Student: A tyrosine, the target's only aromatic residue, sits on a helix in a site rich in lysine and glutamate. The target is a poly(rC)-binding protein-like protein from Bilateria: MPVTLKLIVPASQCGSLIGKGGSKIKEIREITGASIQVASEMLPNSTERAVTLSGSADSITKSIYQICCVMLERRKIN

The starting antibody Fv is: VH: EVQLQQSGPELVKPGASVKMSCKASGYASIYYKIHWVKQKPGQGLEWIGYIIPGFDETKYNEKFKGKATLTSDKSSSTAYMELSSLTSEDSAVYYCARLFSGGYWGQGTLVTVSA VL: DIVMTQSPATLSVTPGDRVSLSCRASQSVSDYVHWYRQKSHESPRLLIKYAKILESGIPSRFSGSGSGSDFTLSINSVEPEDVGVYYCQNSSFSSSTFGSGTKLEIK

Predicted starting complex, target first:
């Protein structure tokens, strides 16, 4: 039974999550089997963007882990 | 920089099994697919399957189910492939690789099955 | 199962030529196609990922195009170092499949 979960991610990290030509987010979808969408606009009165995850609990759990890994890697670079 | 170091060549007899290793070094890589690929001498590339060590998840090419078994040891960042019931058709170079995810390939493990 | 058909099997060229290598999938794979070059006695090397994205460190003379079922790797000016066998690979959802390869030779 599919579940939808929304995350709130700093807009400054969404570029890394998407990757060159969408390559990073495609890789995450392939690894996890989850549906992943990054909103093109920031949330109202926010510097954050929504990231919508859909799939099984297992797929979503894997997706969250991958997203965190990308965010940690970006922090080390900055 | 990620490097994939594979175990050395194996000379084995028909009917036996062989287990080879693929050790990742550099940054942590246990949450990515490690693929295994077969290449017989002078022939093309044939996908065997993958393991994601961090999720203990495997996927096999149907052709290799029952032939290949993929495992890993997360503490040593090492993936393993065991080939069972060896025949001359199993003589090949076997690569581990991240394929398009980072582009890293091991140097290959030569398996020669000889009476 | 998705079959990846590569053509031609062998391509003999002169340095400086523009060449195109074809890869056709037996069903639509969107842009989940990747290209590798394997030199004699070496491991394959990733050139292009997701049909069009040039891998870091790969010369700009390499490019990829296509989506769906027809894919092309182009080299706009072949150099002697480009000799090798080129493989396409599908990575859509449940399996990975390599094409049979195109051997690129310099005459």
């Amino acid at each position: 039974m599919p579940v939808t979960l929304k995350l709130i991610v700093p807009a400054s990290q969404c570029g890394s999550l998407i990757g060159k030509g969408g390559s990073k987010i495609k890789e995450i979808r392939e690894i996890t089997g989850a549906s992943i969408q990054v909103a093109s606009e920031m949330l109202p009165n926010s510097t954050e963007r929504a990231v919508t995850l859909s799939g099984s609990a297992d797929s979503i759990t894997k997706s969250i882990y991958q997203i965190c890994c990308v965010m940690l890697e970006r922090r080390k670079i900055n | 920089e990620v490097q994939l170091q594979q175990s050395g060549p194996e000379l084995v007899k028909p009917g036996a099994s062989v287990k080879m290793s693929c050790k990742a070094s550099g940054y942590a890589s246990i949450y990515y697919k490690i693929h295994w690929v077969k290449q017989k001498p002078g022939q093309g590339l044939e996908w065997i399957g993958y393991i994601i060590p961090g999720f203990d998840e495997t996927k096999y090419n149907e052709k290799f189910k029952g032939k290949a078994t993929l495992t890993s040891d997360k503490s040593s960042s090492t993936a393993y492939m065991e080939l069972s019931s060896l025949t001359s058709e199993d003589s090949a170079v076997y690569y581990c690789a991240r394929l398009f995810s980072g582009g890293y390939w091991g140097q290959g493990t030569l398996v020669t099955v000889s009476a | 199962d998705i079959v990846m058909t590569q053509s031609p099997a062998t391509l003999s060229v002169t340095p400086g030529d523009r060449v195109s290598l074809s890869c056709r999938a037996s069903q639509s794979v969107s842009d989940y196609v990747h290209w590798y070059r394997q030199k004699s006695h070496e491991s394959p090397r990733l050139l292009i990922k997701y049909a069009k994205i040039l891998e870091s460190g790969i010369p700009s003379r390499f490019s990829g195009s296509g989506s769906g079922s027809d894919f092309t790797l182009s080299i706009n000016s072949v150099e002697p170092e480009d000799v090798g066998v080129y493989y396409c690979q599908n990575s859509s959802f449940s399996s990975s499949t390599f094409g049979s390869g195109t051997k690129l030779e310099i005459k």

Tutor: All structures and outcomes here come from a prediction model, with nothing measured in a lab. H: and L: mark the heavy and light chains, numbered sequentially; unprefixed residues are the target's.

Student: H:F55 rests on K62, H:F100 on E30, and L:S91 grazes E30. Can I order H:F55E/H:F100R/L:S91R without worrying about losing binding?

Tutor: No, predicted binding drops, with no reliable pose. The charges look complementary, but may not repay losing both rings.

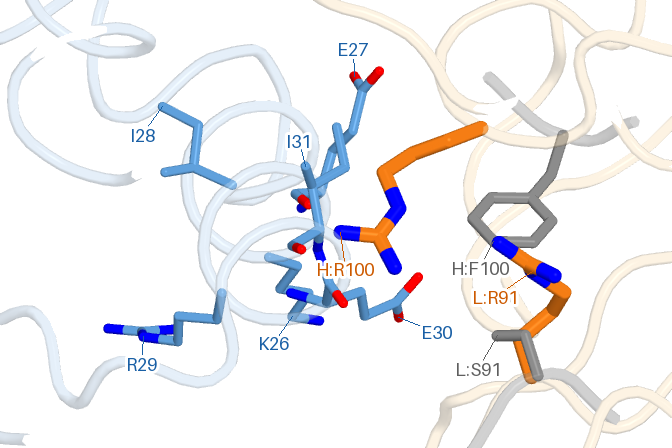
H:F100R/L:S91R laid onto the earlier pose near E27, E30 and I31, with old side chains gray, new ones orange and target residues blue. Here and below, any dashes link polar atoms that lie close in one sampled model; only those that persist from model to model count as bonds in the text.

Student: H:Y31 lies against that tyrosine, Y65, and its backbone hydrogen-bonds to Q66. L:D31 salt-bridges K26. Tell me whether H:Y31W/L:D31E/L:S91T binds better or worse.

Tutor: Worse, the model predicts, and it cannot place the binder confidently. Each side chain grows, so crowding is possible.

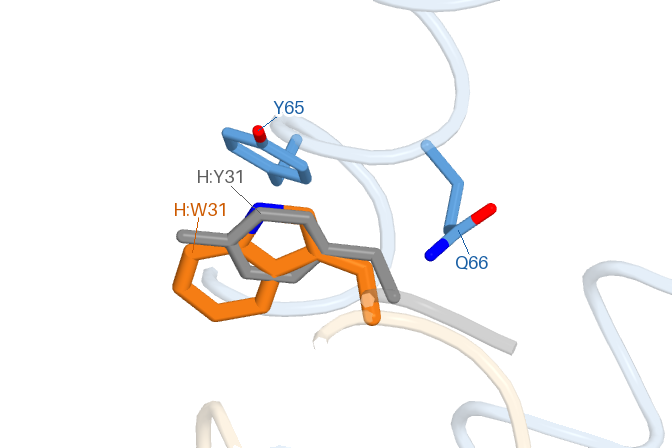
H:Y31W beside Y65 and Q66.

Student: L:I53, in CDR-L2, covers K20, G21 and S23. Would the binder do better or worse after L:I53L/L:S91D?

Tutor: Worse, in the prediction, with an uncertain pose. The aspartate might repel E30, though leucine's different branching could also matter.

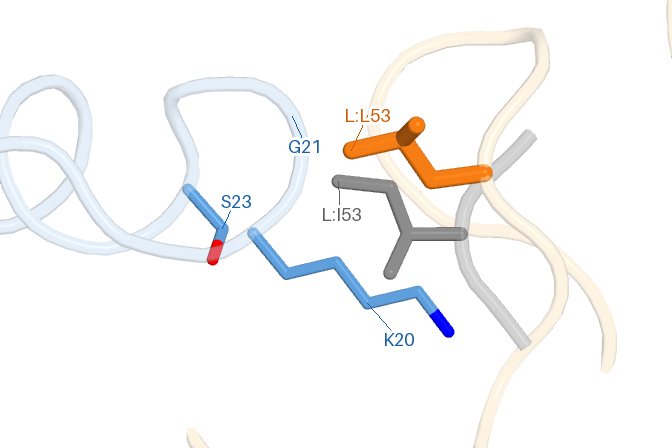
L:I53L beside K20, G21 and S23.

Student: L:Y32 leans on E30, while H:F55 and L:D31 each meet a lysine. Is binding preserved in H:F55Y/L:D31Y/L:Y32D?

Tutor: No, it is expected to fall, and no clear pose emerges. Moving the acid from K26's partner to E30's plausibly trades attraction for repulsion.

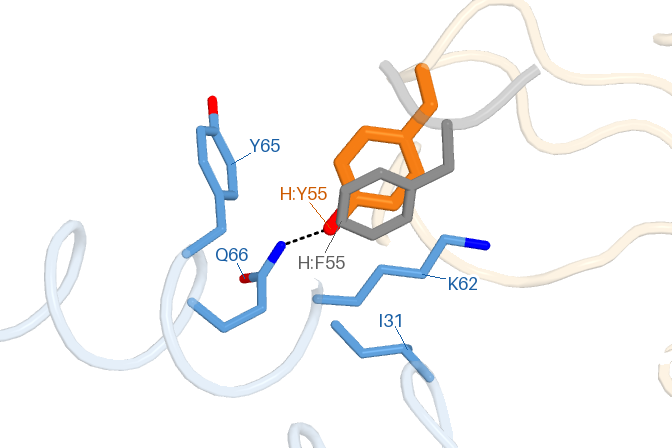
H:F55Y near I31, K62, Y65 and Q66.

Student: L:Y50 spans S23, K26 and E30, hydrogen-bonding to E30. Assuming L:Y32L/L:Y50D/L:I53L were built, would it beat the baseline?

Tutor: Probably not; it is predicted to fall short, without a settled pose. Both tyrosines beside E30 disappear and an acid arrives, which likely suits that glutamate poorly.

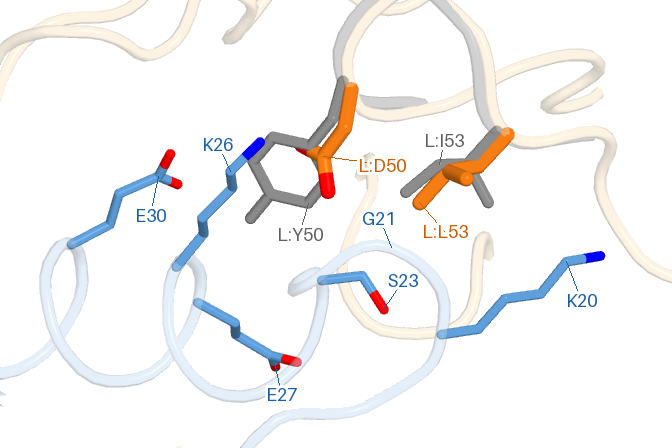
L:Y50D/L:I53L laid onto the earlier pose near K20, S23, K26 and E30.

Student: H:E57 salt-bridges K62, H:S101 hydrogen-bonds to E27, and framework L:K49 brushes S23. Can I safely order H:E57M/H:S101Y/L:K49S?

Tutor: No, modelled binding drops and the placement is unreliable. Methionine cannot keep the salt bridge, and tyrosine may be too large for the serine's place.

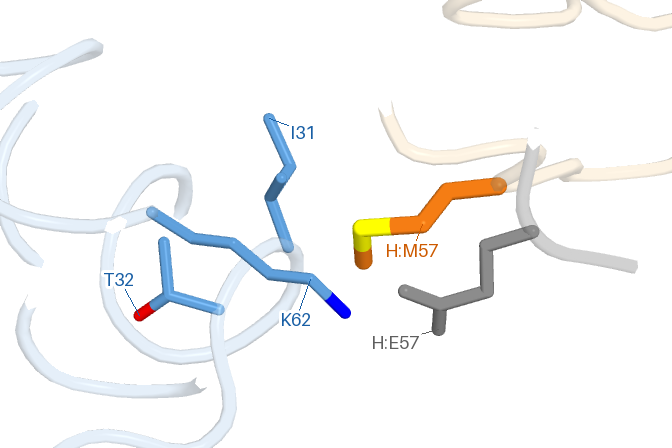
H:E57M near I31, T32 and K62.

Student: H:Y31 sits on Y65, while L:F93, in CDR-L3, has no steady contact. Does H:Y31F/L:F93P leave binding better or worse?

Tutor: Better, by prediction, so this becomes the baseline. H:F31 keeps the Y65 and Q66 contacts, suggesting the hydroxyl is dispensable. L:P93 reaches E30 and G33, and L:S91 gains a hydrogen bond to E30, though L:Y50 stops packing there. Proline may reshape the loop, but either mutation could be responsible.

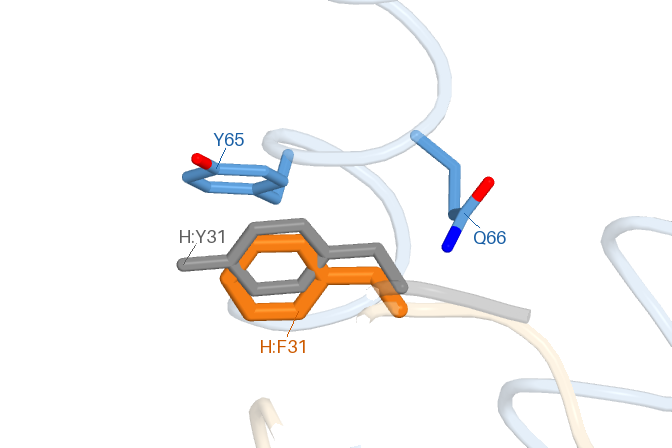
H:Y31F beside Y65 and Q66.

Student: H:Y27 skims K76, H:E57 pairs with K62, and L:Y32 meets E30. Would binding be better or worse after H:Y27S/H:E57Y/L:Y32F?

Tutor: Far worse, the model says, with no trustworthy pose. Losing the K62 salt bridge is again a suspect.

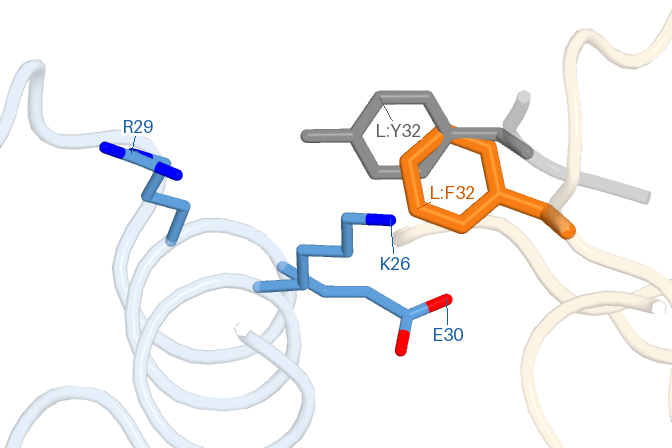
L:Y32F near K26, R29 and E30.

Student: H:F55 lies against K62, and L:P93 against E30 and G33. Does binding survive H:F55Q/L:P93R?

Tutor: It is predicted to fall sharply, and the pose is unresolved. Glutamine may be a poor substitute for a flat ring along lysine's hydrocarbon stem, though the arginine could contribute.

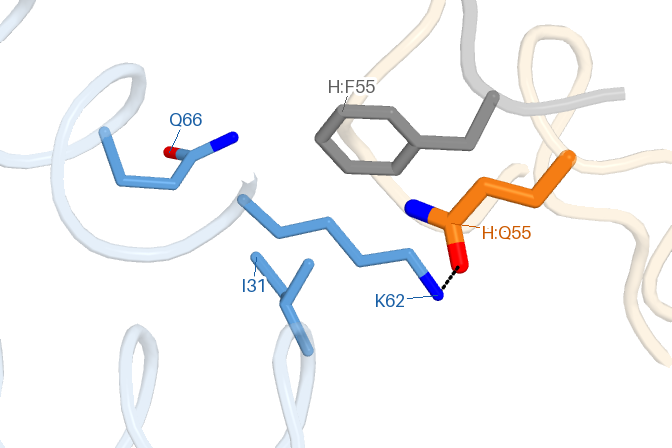
H:F55Q near I31, K62 and Q66.

Student: H:F100 and L:P93 touch E30, and L:D31 pairs with K26. Would H:F100Y/L:D31F/L:P93R, if built, beat the baseline?

Tutor: Probably not; predicted binding is weaker. H:Y100 hydrogen-bonds to E30, but L:F31 merely rests on K26, and L:R93 finds no steady partner. Contacts appear at C69, E73 and S23, while H:Y32 leaves I31, and H:K33 and L:S91 lose their hydrogen bonds to E30. The gains apparently cannot offset these losses and the missing salt bridge.

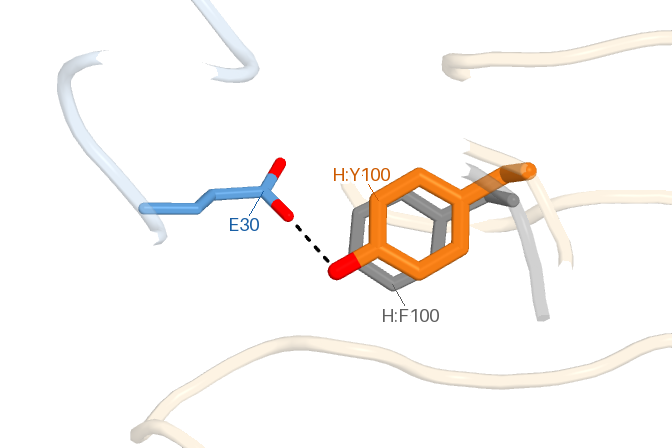
H:F100Y beside E30.

Student: H:F31 contacts Y65 and Q66, H:S101 hydrogen-bonds to E27, and L:L54 grazes K20. Can I order H:F31L/H:S101D/L:L54I without risking binding?

Tutor: No, a large drop is predicted, with no dependable pose. Leucine may fit Y65 less well than a ring does, but the three mutations cannot be separated.

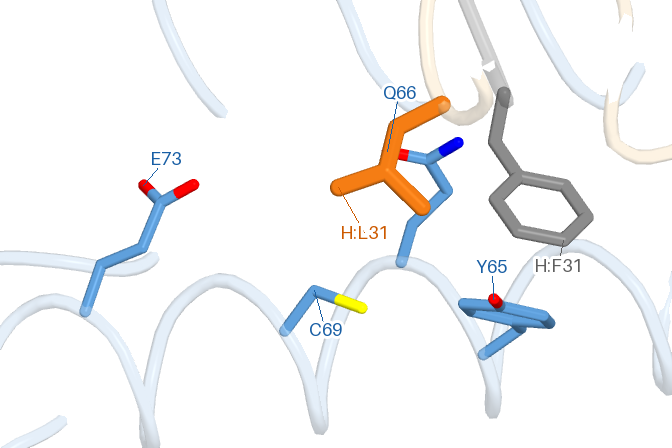
H:F31L near Y65, Q66, C69 and E73.

Student: H:I52, in CDR-H2, only just reaches I31; H:G102 and L:E55 have no steady contacts. Tell me how H:I52F/H:G102N/L:E55A compares with the baseline.

Tutor: Far better in the model, making it the new baseline. H:F52 settles against I31 and K62, H:Y32 gains Y65 and Q66, and H:F55 gains D58, while L:I53 loses K20. The larger ring plausibly fills a hydrophobic gap. H:N102 and L:A55 still lack steady contacts, but could help indirectly.

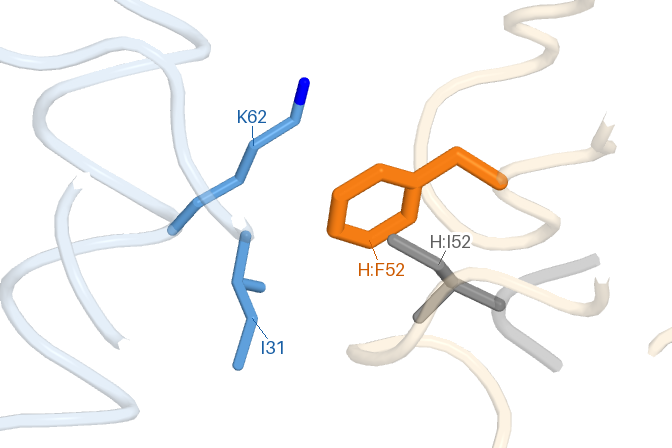
H:I52F beside I31 and K62.

Student: H:E57 holds K62, L:I53 covers G21 and S23, and L:P93 now only brushes R29, E30 and G33. Better or worse after H:E57A/L:I53Q/L:P93K?

Tutor: Far worse, as computed, with the pose in doubt. Methionine, tyrosine and now alanine at H:57 all accompany losses, which points toward the salt bridge without isolating it.

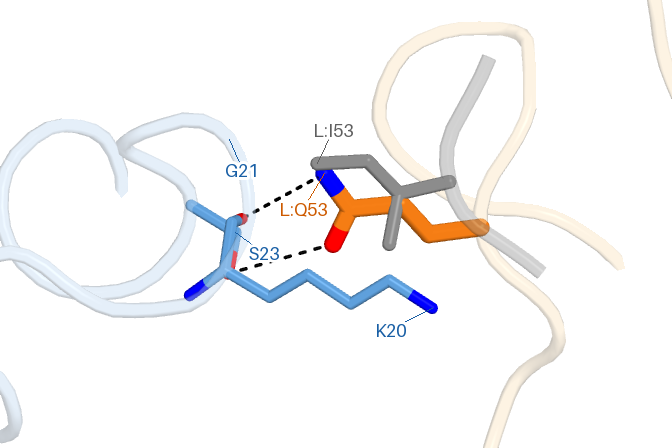
L:I53Q near K20, G21 and S23.

Student: H:S101 hydrogen-bonds to E27, L:S91 to E30, and L:P93 makes only glancing contacts. Is binding preserved in H:S101D/L:S91P/L:P93A?

Tutor: Preserved and improved, by prediction, so the baseline moves here. H:D101 salt-bridges K24 and keeps a backbone hydrogen bond to E27, despite their like charges. L:P91 rests on E30, which L:A93 just grazes. H:F100 shifts from E30 to I28, I31 and Q66, while H:F31 and H:K33 lose their hydrogen bonds to Q66 and E30. The new charge pair and more hydrophobic packing may outweigh that. H:S101D also appeared in a losing candidate, so context seems to matter.

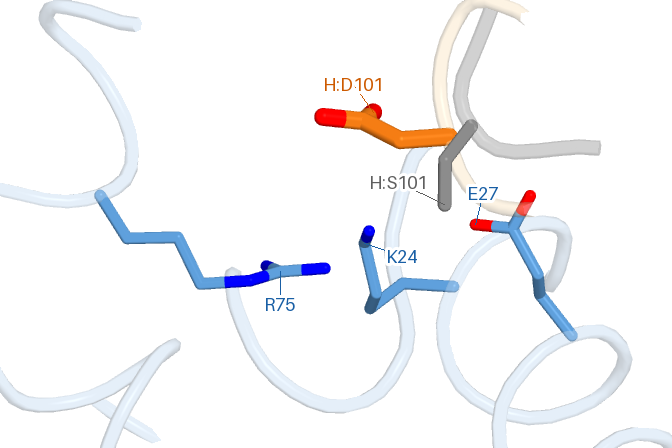
H:S101D near K24, E27 and R75.

Student: H:D101 pairs with K24; L:Y50 lies across S23, K26 and E27, hydrogen-bonding to E30 and E27's backbone. Would H:D101Y/L:Y50V outdo the baseline?

Tutor: Probably not; it is predicted to fall far short, with no convincing pose. Tyrosine cannot form the salt bridge, and valine lacks both reach and a hydroxyl.

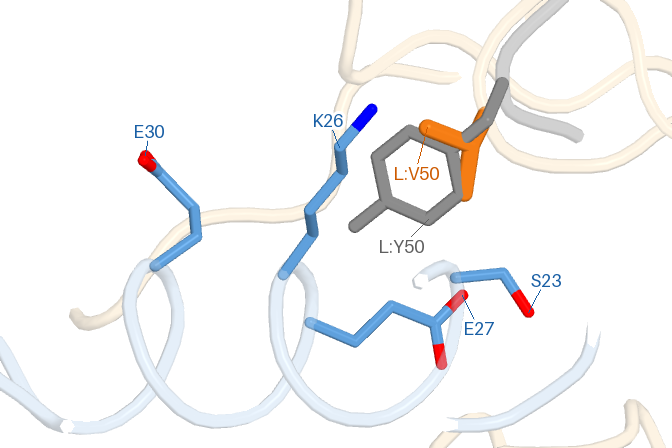
L:Y50V near S23, K26, E27 and E30.

Student: H:F52 touches I31 and K62, and H:F55 covers D58, T61 and K62. Can I order H:F52W/H:F55S without losing binding?

Tutor: No, expected binding drops steeply. H:W52 adds T32 and H:F31 reaches K62, but H:S55 hardly meets D58, and H:E57 loses its salt bridge. Either tryptophan's bulk or the missing ring may unsettle the packing around K62.

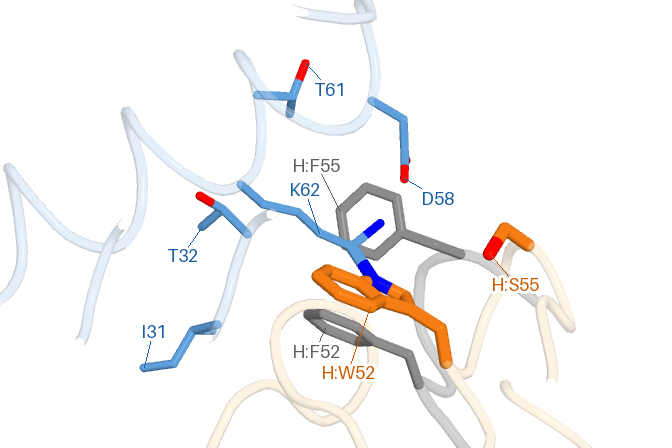
H:F52W/H:F55S near I31, T32, D58, T61 and K62.

Student: Which design comes out best?

Tutor: The one carrying H:Y31F/H:I52F/H:S101D/H:G102N/L:E55A/L:S91P/L:F93A, with a confident modelled interface and far better predicted binding than the start: VH: EVQLQQSGPELVKPGASVKMSCKASGYASIFYKIHWVKQKPGQGLEWIGYIFPGFDETKYNEKFKGKATLTSDKSSSTAYMELSSLTSEDSAVYYCARLFDNGYWGQGTLVTVSA VL: DIVMTQSPATLSVTPGDRVSLSCRASQSVSDYVHWYRQKSHESPRLLIKYAKILASGIPSRFSGSGSGSDFTLSINSVEPEDVGVYYCQNPSASSSTFGSGTKLEIK

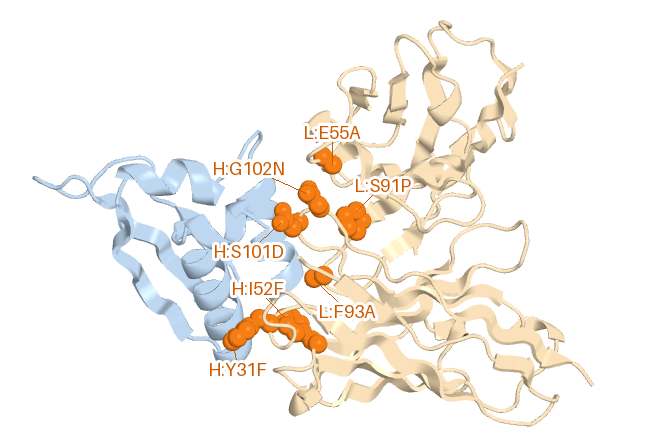
The final complex, with the target pale blue, the binder pale orange and side chains that differ from the start as orange spheres.

Student: What does this target want from a binder?

Tutor: The predictions favor aromatic packing bordered by charge pairs. H:F31 and H:Y32 meet Y65, H:F52 and H:F55 lie against K62, and H:F52 and H:F100 cover I31. Acids at H:57, H:101 and L:31 pair with K62, K24 and K26, while L:K49 pairs with E27. Along K26 and E30, the model favors tyrosines at L:32 and L:50, with compact residues at L:91 and L:93.

It disfavors candidates that remove those acids, replace interface rings with smaller or charged side chains, enlarge H:31 or H:52 to tryptophan, or put charges at L:91 or L:93. Since the mutations always come in groups, each single-position preference remains an inference.